# Side-chain changes in a minibinder against a Spirochaetia DUF5659 protein

The binder covers a mostly helical surface of a DUF5659 domain-containing protein from Spirochaetia, where arginines and lysines surround aromatic and small residues. All structures and outcomes here are computed, so experiments could tell a different story.

Target sequence: MEERVITTDLYEGAYYLCRGAQLANVAGKKWNGKIACELTFSSPQMAELQISFFKGEALVNLLTFRRMFGQVHALTYKEKRRCQNILKNGGSL

Starting binder, 91 residues: GEEVTAKDYKVLMEALEKMPPDLLEFLLSQAPKTQKRVIKFLAKFIMLLMNGNDEEVDKEADEFIASLPENDYDLKSKAYGMMMFIDDFLN

This is the structural model for those sequences.
Amino acid sequence: MEERVITTDLYEGAYYLCRGAQLANVAGKKWNGKIACELTFSSPQMAELQISFFKGEALVNLLTFRRMFGQVHALTYKEKRRCQNILKNGGSL
Amino acid sequence: GEEVTAKDYKVLMEALEKMPPDLLEFLLSQAPKTQKRVIKFLAKFIMLLMNGNDEEVDKEADEFIASLPENDYDLKSKAYGMMMFIDDFLN
């Protein structure tokens, strides 16, 4: 059974990728006049992964984490560009 | 109209003055050659954003990232961070 977690935290997202979760969605939302990118992760273990992250029990390979953080950052940048182009053209998110 | 001018560098200097300290510290920690490459790109990125040519912005950003060492994940990540900041700064 798949579980889902939504976060805007790139470190949390990179951790989930390190643990084999799938990035199911990246969606920019307007929040307090800015664009916040919501990252949705899916795995049978998402609740367990989230708990381990916030309890400080998240162990990862450093090089893998750096690579995953870069990937999440790239996806966040691209989604932000998409959203800003929509808003620039008078659209709504 | 696709050449970077002194105006674009002036805007970049204003952006750097307001850039989050962690991004600026990272840039300043890089070798002088890398600093020059990033600065030159960011000036062009600003020019393209101000011209409103979104397709060229995205193409140039992808090309710049692809030009960086494949395994330098920190440089790539910080480059994305700087681009995101500048995009916010101009909008």

Each variant is built on and compared with the parent sequence, the best design up to that point. Residues belong to the binder unless marked as the target's.

## 1. Positions 54 and 84

The modeled complex suggests that aspartate 54 to leucine with methionine 84 to leucine greatly loosens binding, leaving no reliable pose. Asp54 forms salt bridges with target Arg81 and Lys88, which leucine cannot do. Met84 rests on target Thr76 and Tyr77, where branching may fit differently. Either mutation could be responsible, and neither is kept.

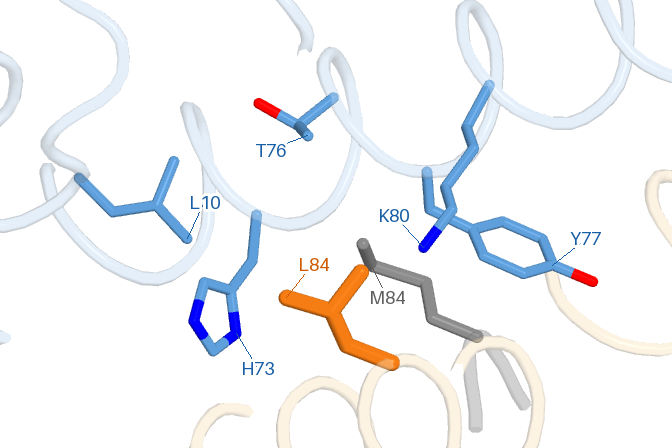
Methionine 84 to leucine near target Thr76, Tyr77 and Lys80, with the old side chain gray, the new one orange and target residues blue. Dashes in these pictures mark polar contacts in a single prediction; a bond that most other predictions lack is treated as absent in the text.

## 2. Positions 73 and 88

Predicted affinity following tyrosine 73 to phenylalanine and aspartate 88 to asparagine turns out far lower, and the binder's placement becomes uncertain. Tyr73, lying against target Arg66 and Arg67, loses its hydroxyl, while Asp88 loses the charge that pairs with target Lys80. Both mutations are dropped.

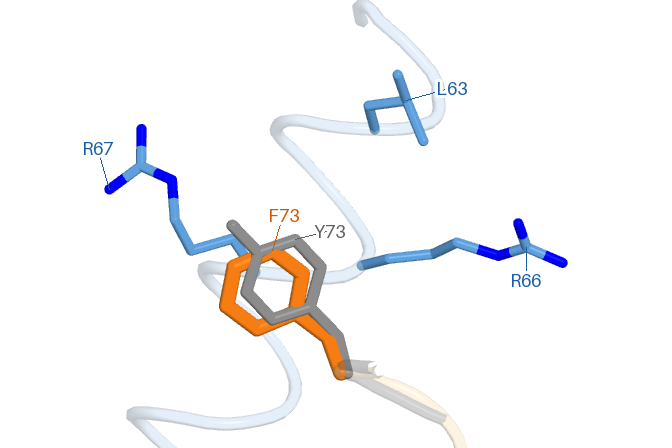
Tyrosine 73 to phenylalanine, overlaid on the earlier pose, with target Leu63, Arg66 and Arg67.

## 3. Position 61

The short version for alanine 61 to proline: likely much worse binding. Ala61 only grazes target Tyr77, yet the variant has no dependable pose. Proline lacks a backbone amide hydrogen and probably distorts helix 4, which carries several aspartates that face the target. Alanine stays.

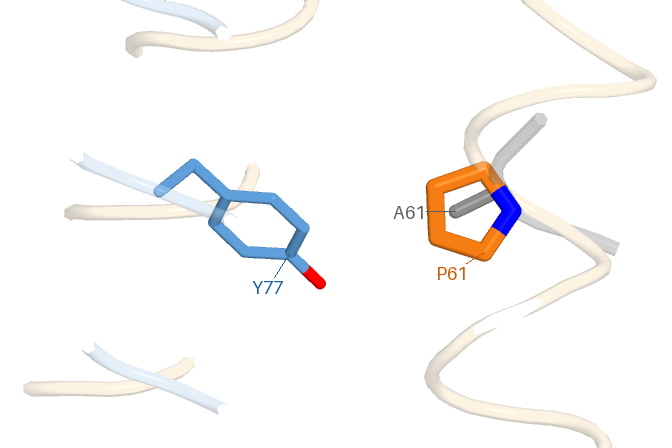
Alanine 61 to proline beside target Tyr77.

## 4. Positions 80 and 87

With tyrosine 80 to phenylalanine and aspartate 87 to valine, affinity is estimated to be far below the parent's, and no convincing complex forms. Tyr80 lies across target His73, Ala74 and Tyr77, and Asp87 pairs with target Arg81. Losing the hydroxyl, the charge or both may be the cause. The parent stands.

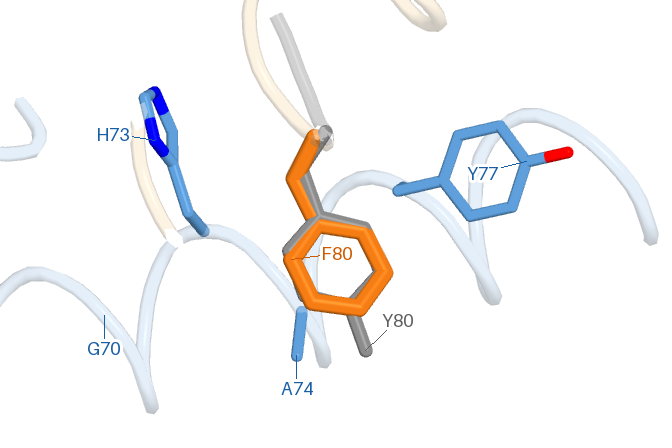
Tyrosine 80 to phenylalanine with target His73, Ala74 and Tyr77.

## 5. Positions 62 and 77

Modeling suggests that aspartate 62 to phenylalanine with serine 77 to threonine sharply weakens binding, with no trustworthy pose. Phenylalanine cannot maintain the salt bridge from Asp62 to target Lys78. Threonine adds a methyl group where Ser77 touches target Phe69 and hydrogen-bonds to target His73. The effects cannot be separated here, and both mutations are discarded.

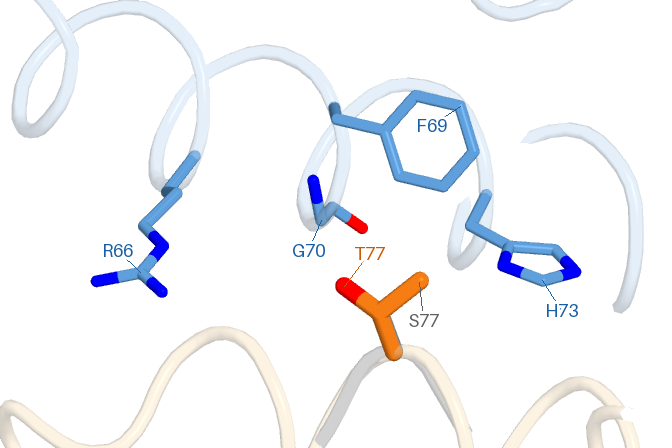
Serine 77 to threonine, overlaid on the earlier pose, with target Phe69, Gly70 and His73.

## 6. Position 77

Computed affinity after serine 77 to histidine is much lower, and the model cannot settle on a complex. An imidazole ring is probably too large for the space serine occupies against target Phe69 and His73. The parent is unchanged.

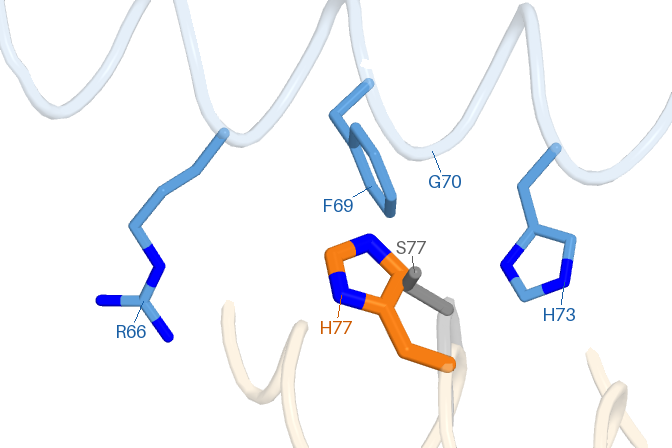
Serine 77 to histidine near target Phe69, Gly70 and His73.

## 7. Position 49

In brief, for leucine 49 to tryptophan: likely no change in binding. Leu49, in helix 3, just brushes target Arg81, whereas the larger indole reaches target Lys88. This peripheral contact seems to add little, and leucine is retained.

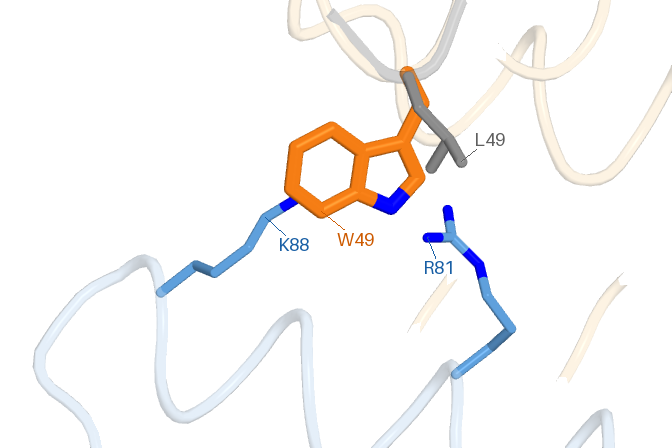
Leucine 49 to tryptophan with target Arg81 and Lys88.

## 8. Positions 45 and 58

The variant with phenylalanine 45 to tyrosine and aspartate 58 to glutamate has an estimated affinity close to the parent's. Tyr45 preserves the packing on target Tyr77 and adds a hydrogen bond to it. Glu58 keeps the salt bridge to target Arg81 and also lies against that residue. Ring and charge both survive, which may explain the tolerance. Neither mutation is adopted.

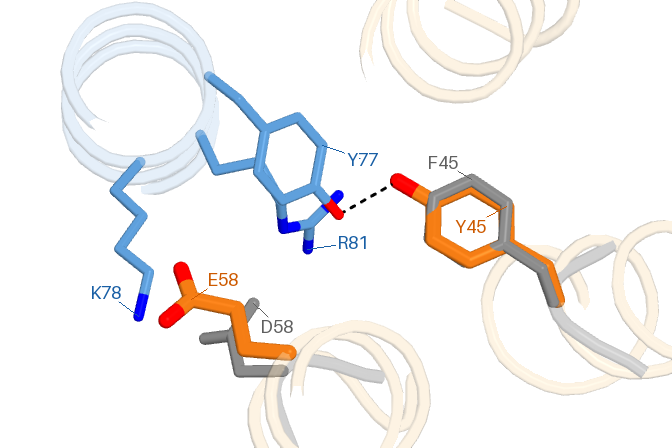
Phenylalanine 45 to tyrosine and aspartate 58 to glutamate with target Tyr77, Lys78 and Arg81.

## 9. Positions 81 and 84

The modeled complex suggests that glycine 81 to alanine with methionine 84 to isoleucine tightens binding. Ile84 retains methionine's contacts with target Thr76 and Tyr77 and also meets target Lys80. Ala81, like glycine, hardly reaches target His73, but alanine favors helical structure and may steady helix 5. The credit could belong to either, and both enter the parent sequence.

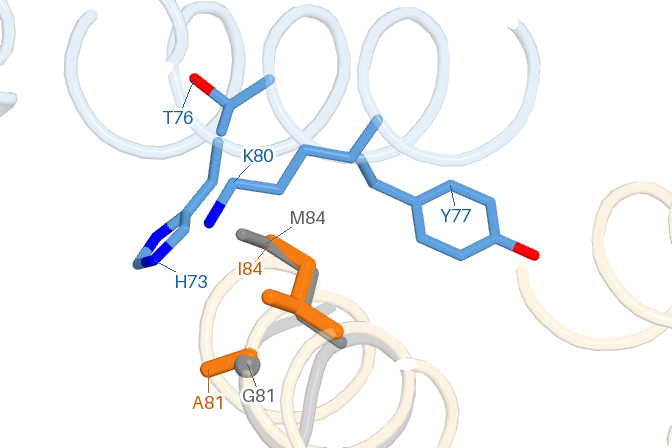
Glycine 81 to alanine and methionine 84 to isoleucine with target His73, Thr76, Tyr77 and Lys80.

## 10. Position 77

Predicted affinity following serine 77 to threonine, now alone, turns out far lower, without a credible pose. In this parent, Ser77 hydrogen-bonds to target His73. Threonine keeps the hydroxyl, but its methyl group may not fit this particular arrangement. Serine remains.

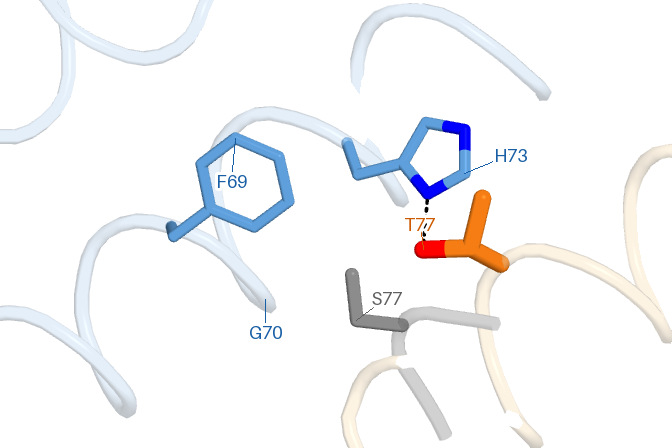
Serine 77 to threonine beside target Phe69, Gly70 and His73.

## 11. Position 57

The short version for valine 57 to leucine: likely about the same binding. Both side chains rest against target Arg81, and the extra carbon finds no new partner. Either aliphatic residue appears adequate, and valine is kept.

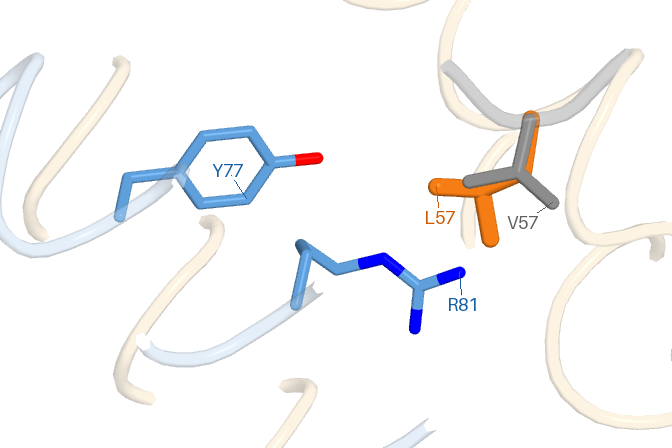
Valine 57 to leucine with target Tyr77 and Arg81.

## 12. Positions 49 and 73

For leucine 49 to tyrosine with tyrosine 73 to threonine, estimated affinity falls far below the parent's, and no reliable pose remains. Tyr73 spans target Leu63, Arg66 and Arg67, a surface threonine is probably too short to cover. Leu49 makes only glancing contact with target Arg81, although tyrosine there could also contribute to the loss. Both are rejected.

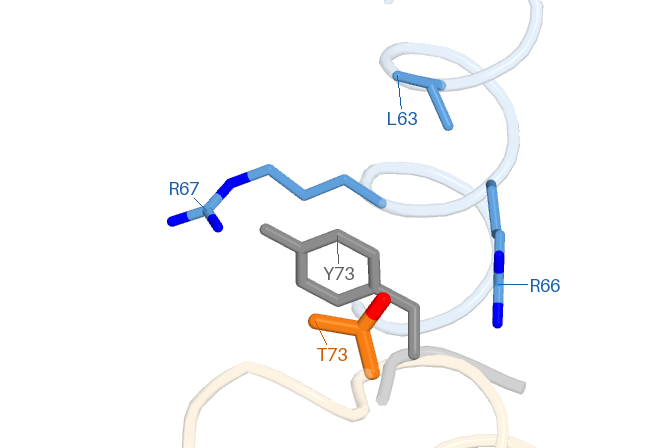
Tyrosine 73 to threonine with target Leu63, Arg66 and Arg67.

## 13. Positions 49 and 83

The model suggests that leucine 49 to tyrosine with methionine 83 to valine greatly loosens binding, leaving the complex ill defined. Met83 lies on target Tyr77, which the shorter valine may fail to reach. However, this variant shares Tyr49 with the previous one, so position 83 cannot be singled out. The parent stands.

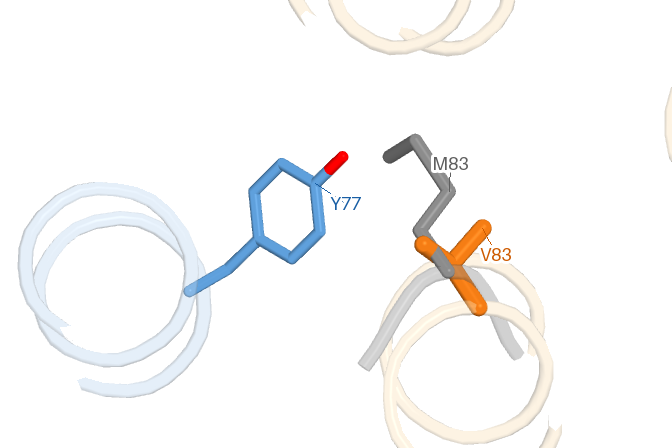
Methionine 83 to valine beside target Tyr77.

## 14. Positions 18 and 84

Computed affinity following lysine 18 to glutamate and isoleucine 84 to methionine is essentially unchanged. Position 18 has no lasting target contact in either form. The restored Met84 touches target Thr76, Tyr77 and Lys80 just as isoleucine does. This hints that Ala81 matters to the gain in variant 9, though the second mutation clouds the comparison. The parent keeps Lys18 and Ile84.

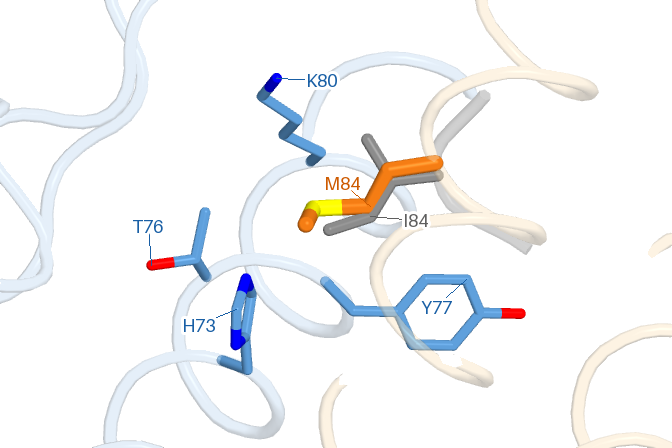
Isoleucine 84 to methionine with target Thr76, Tyr77 and Lys80.

## 15. Positions 11 and 78

In brief, for valine 11 to alanine with lysine 78 to histidine: likely better binding. Neither position contacts the target consistently, before or after, but the interface shifts. The hydrogen bond from Ser77 moves from target His73 to the backbone of target Gly70. Backbone hydrogen bonds also appear between Gly52 and target Lys88, and between Asp88 and target Lys34. The effect is presumably indirect and cannot be assigned to one mutation. Both are carried forward.

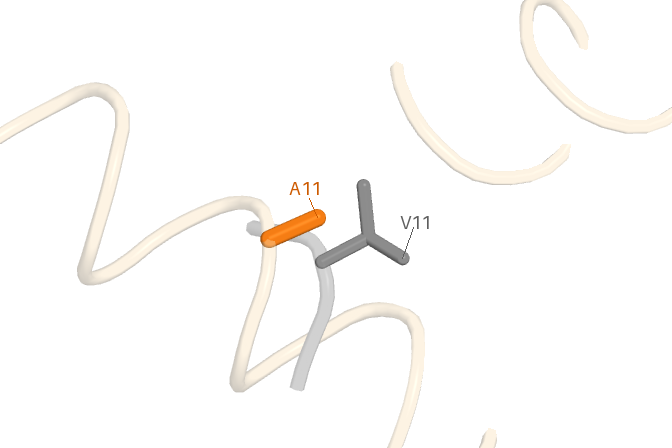
Valine 11 to alanine, with no target residue near enough to draw.

## 16. Positions 49 and 74

The variant with leucine 49 to isoleucine and aspartate 74 to phenylalanine has an estimated affinity far below the parent's. Position 49 still only skims target Arg81. Phe74 packs against target Arg66 but forfeits the salt bridge, while Ser77 trades its hydrogen bond to target Gly70 for contact with target Phe69. The lost polar interactions are the likelier cause, and neither mutation is kept.

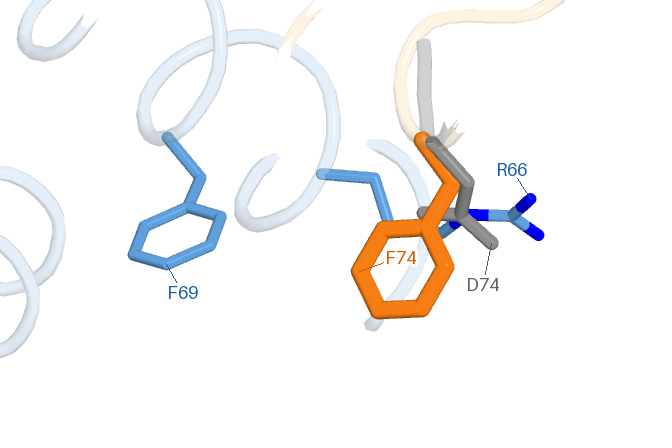
Aspartate 74 to phenylalanine with target Arg66 and Phe69.

## 17. Position 77

The modeled complex suggests that serine 77 to threonine, on the current parent, tightens binding. Thr77 preserves serine's hydrogen bond to the backbone of target Gly70 and adds packing on target Phe69 and His73. The same mutation fares badly in variant 10, which lacks only Ala11 and His78. The shift accompanying that pair may have made room for the methyl group. Thr77 joins the parent sequence.

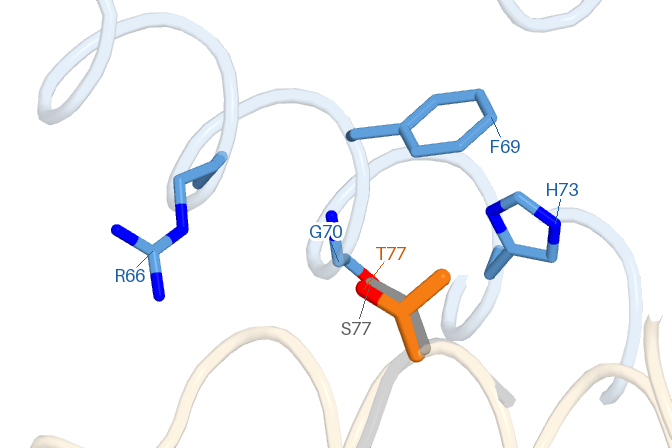
Serine 77 to threonine with target Arg66, Phe69, Gly70 and His73.

## 18. Positions 2 and 44

Predicted affinity following glutamate 2 to asparagine and lysine 44 to leucine turns out much lower, with no dependable pose. Neither Glu2, in a loop, nor Lys44, in helix 3, has a persistent target partner, so the contacts do not explain the loss. Both mutations are discarded.

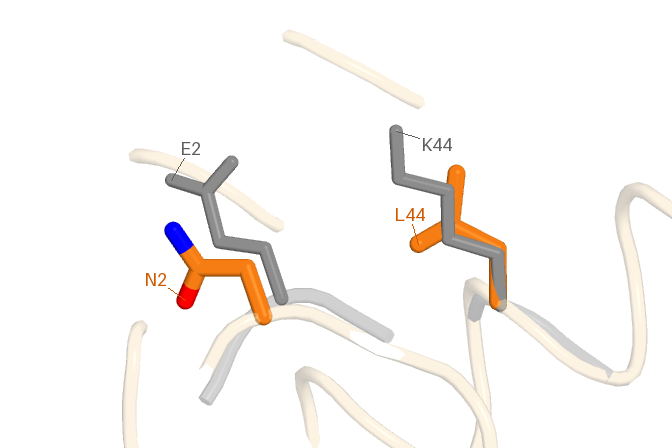
Glutamate 2 to asparagine and lysine 44 to leucine, overlaid on the earlier pose, with no target residue near enough to draw.

## 19. Position 71

The short version for asparagine 71 to aspartate: likely much worse binding. This loop position makes no sustained target contact as either residue. The only contact change is added packing of Asp87 on target Lys80, which does not account for the result. Asparagine stays.

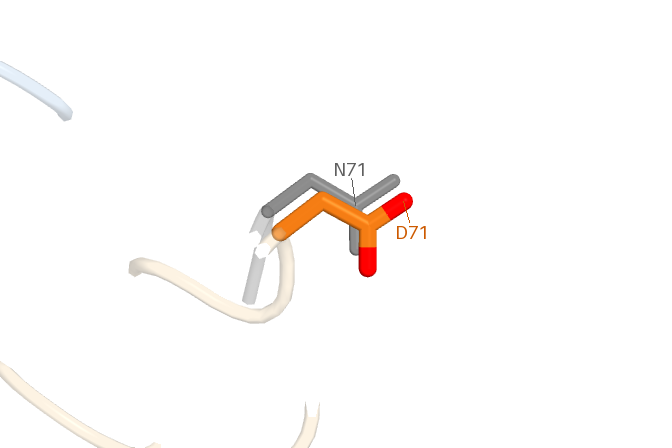
Asparagine 71 to aspartate, with no target residue near enough to draw.

## The resulting design

Variant 17 is the best overall, with a confidently modeled interface and far better predicted binding than the starting design. It carries valine 11 to alanine, serine 77 to threonine, lysine 78 to histidine, glycine 81 to alanine and methionine 84 to isoleucine.

Final sequence: GEEVTAKDYKALMEALEKMPPDLLEFLLSQAPKTQKRVIKFLAKFIMLLMNGNDEEVDKEADEFIASLPENDYDLKTHAYAMMIFIDDFLN

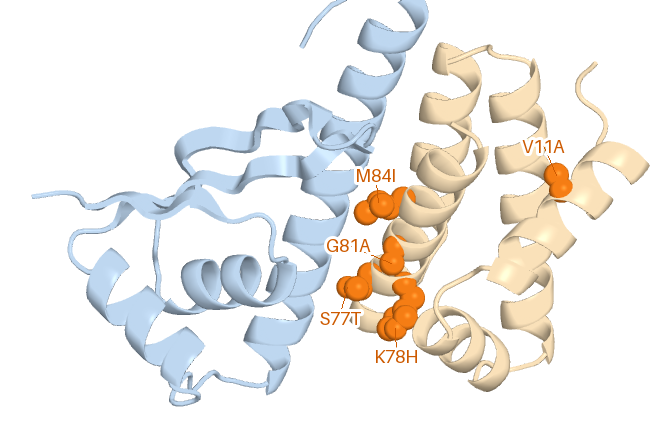
The whole final complex, with the target pale blue, the binder pale orange and side chains that differ from the start as orange spheres.

## What the predictions favor

The predictions favor acidic side chains along helices 4 and 5, facing the target's basic residues. Asp54, Asp58 and Asp87 converge on target Arg81, with Asp54 also reaching target Lys88. Asp74 pairs with target Arg66, and Asp88 with target Lys80. Every variant that removes an interface aspartate's charge fares much worse, although each carries a second mutation. Glutamate appears acceptable at 58.

Between these charges, the models favor aromatic and aliphatic packing. Phe45, Ala61, Tyr80, Met83 and Ile84 surround target Tyr77, while Tyr73 covers target Leu63, Arg66 and Arg67. Tyrosine at 45, leucine at 57 and methionine at 84 seem tolerated without benefit. Position 77 suits a small hydroxyl-bearing residue near target Gly70, with threonine preferred only once Ala11 and His78 are present. Alanine at 81 may support the helix.

The predictions argue against proline at 61, histidine at 77 and aspartate at 71, and less directly against tyrosine at 49 or trimming the side chains at 73, 80 and 83. Positions away from the interface also need care, since mutations there move predicted binding in both directions.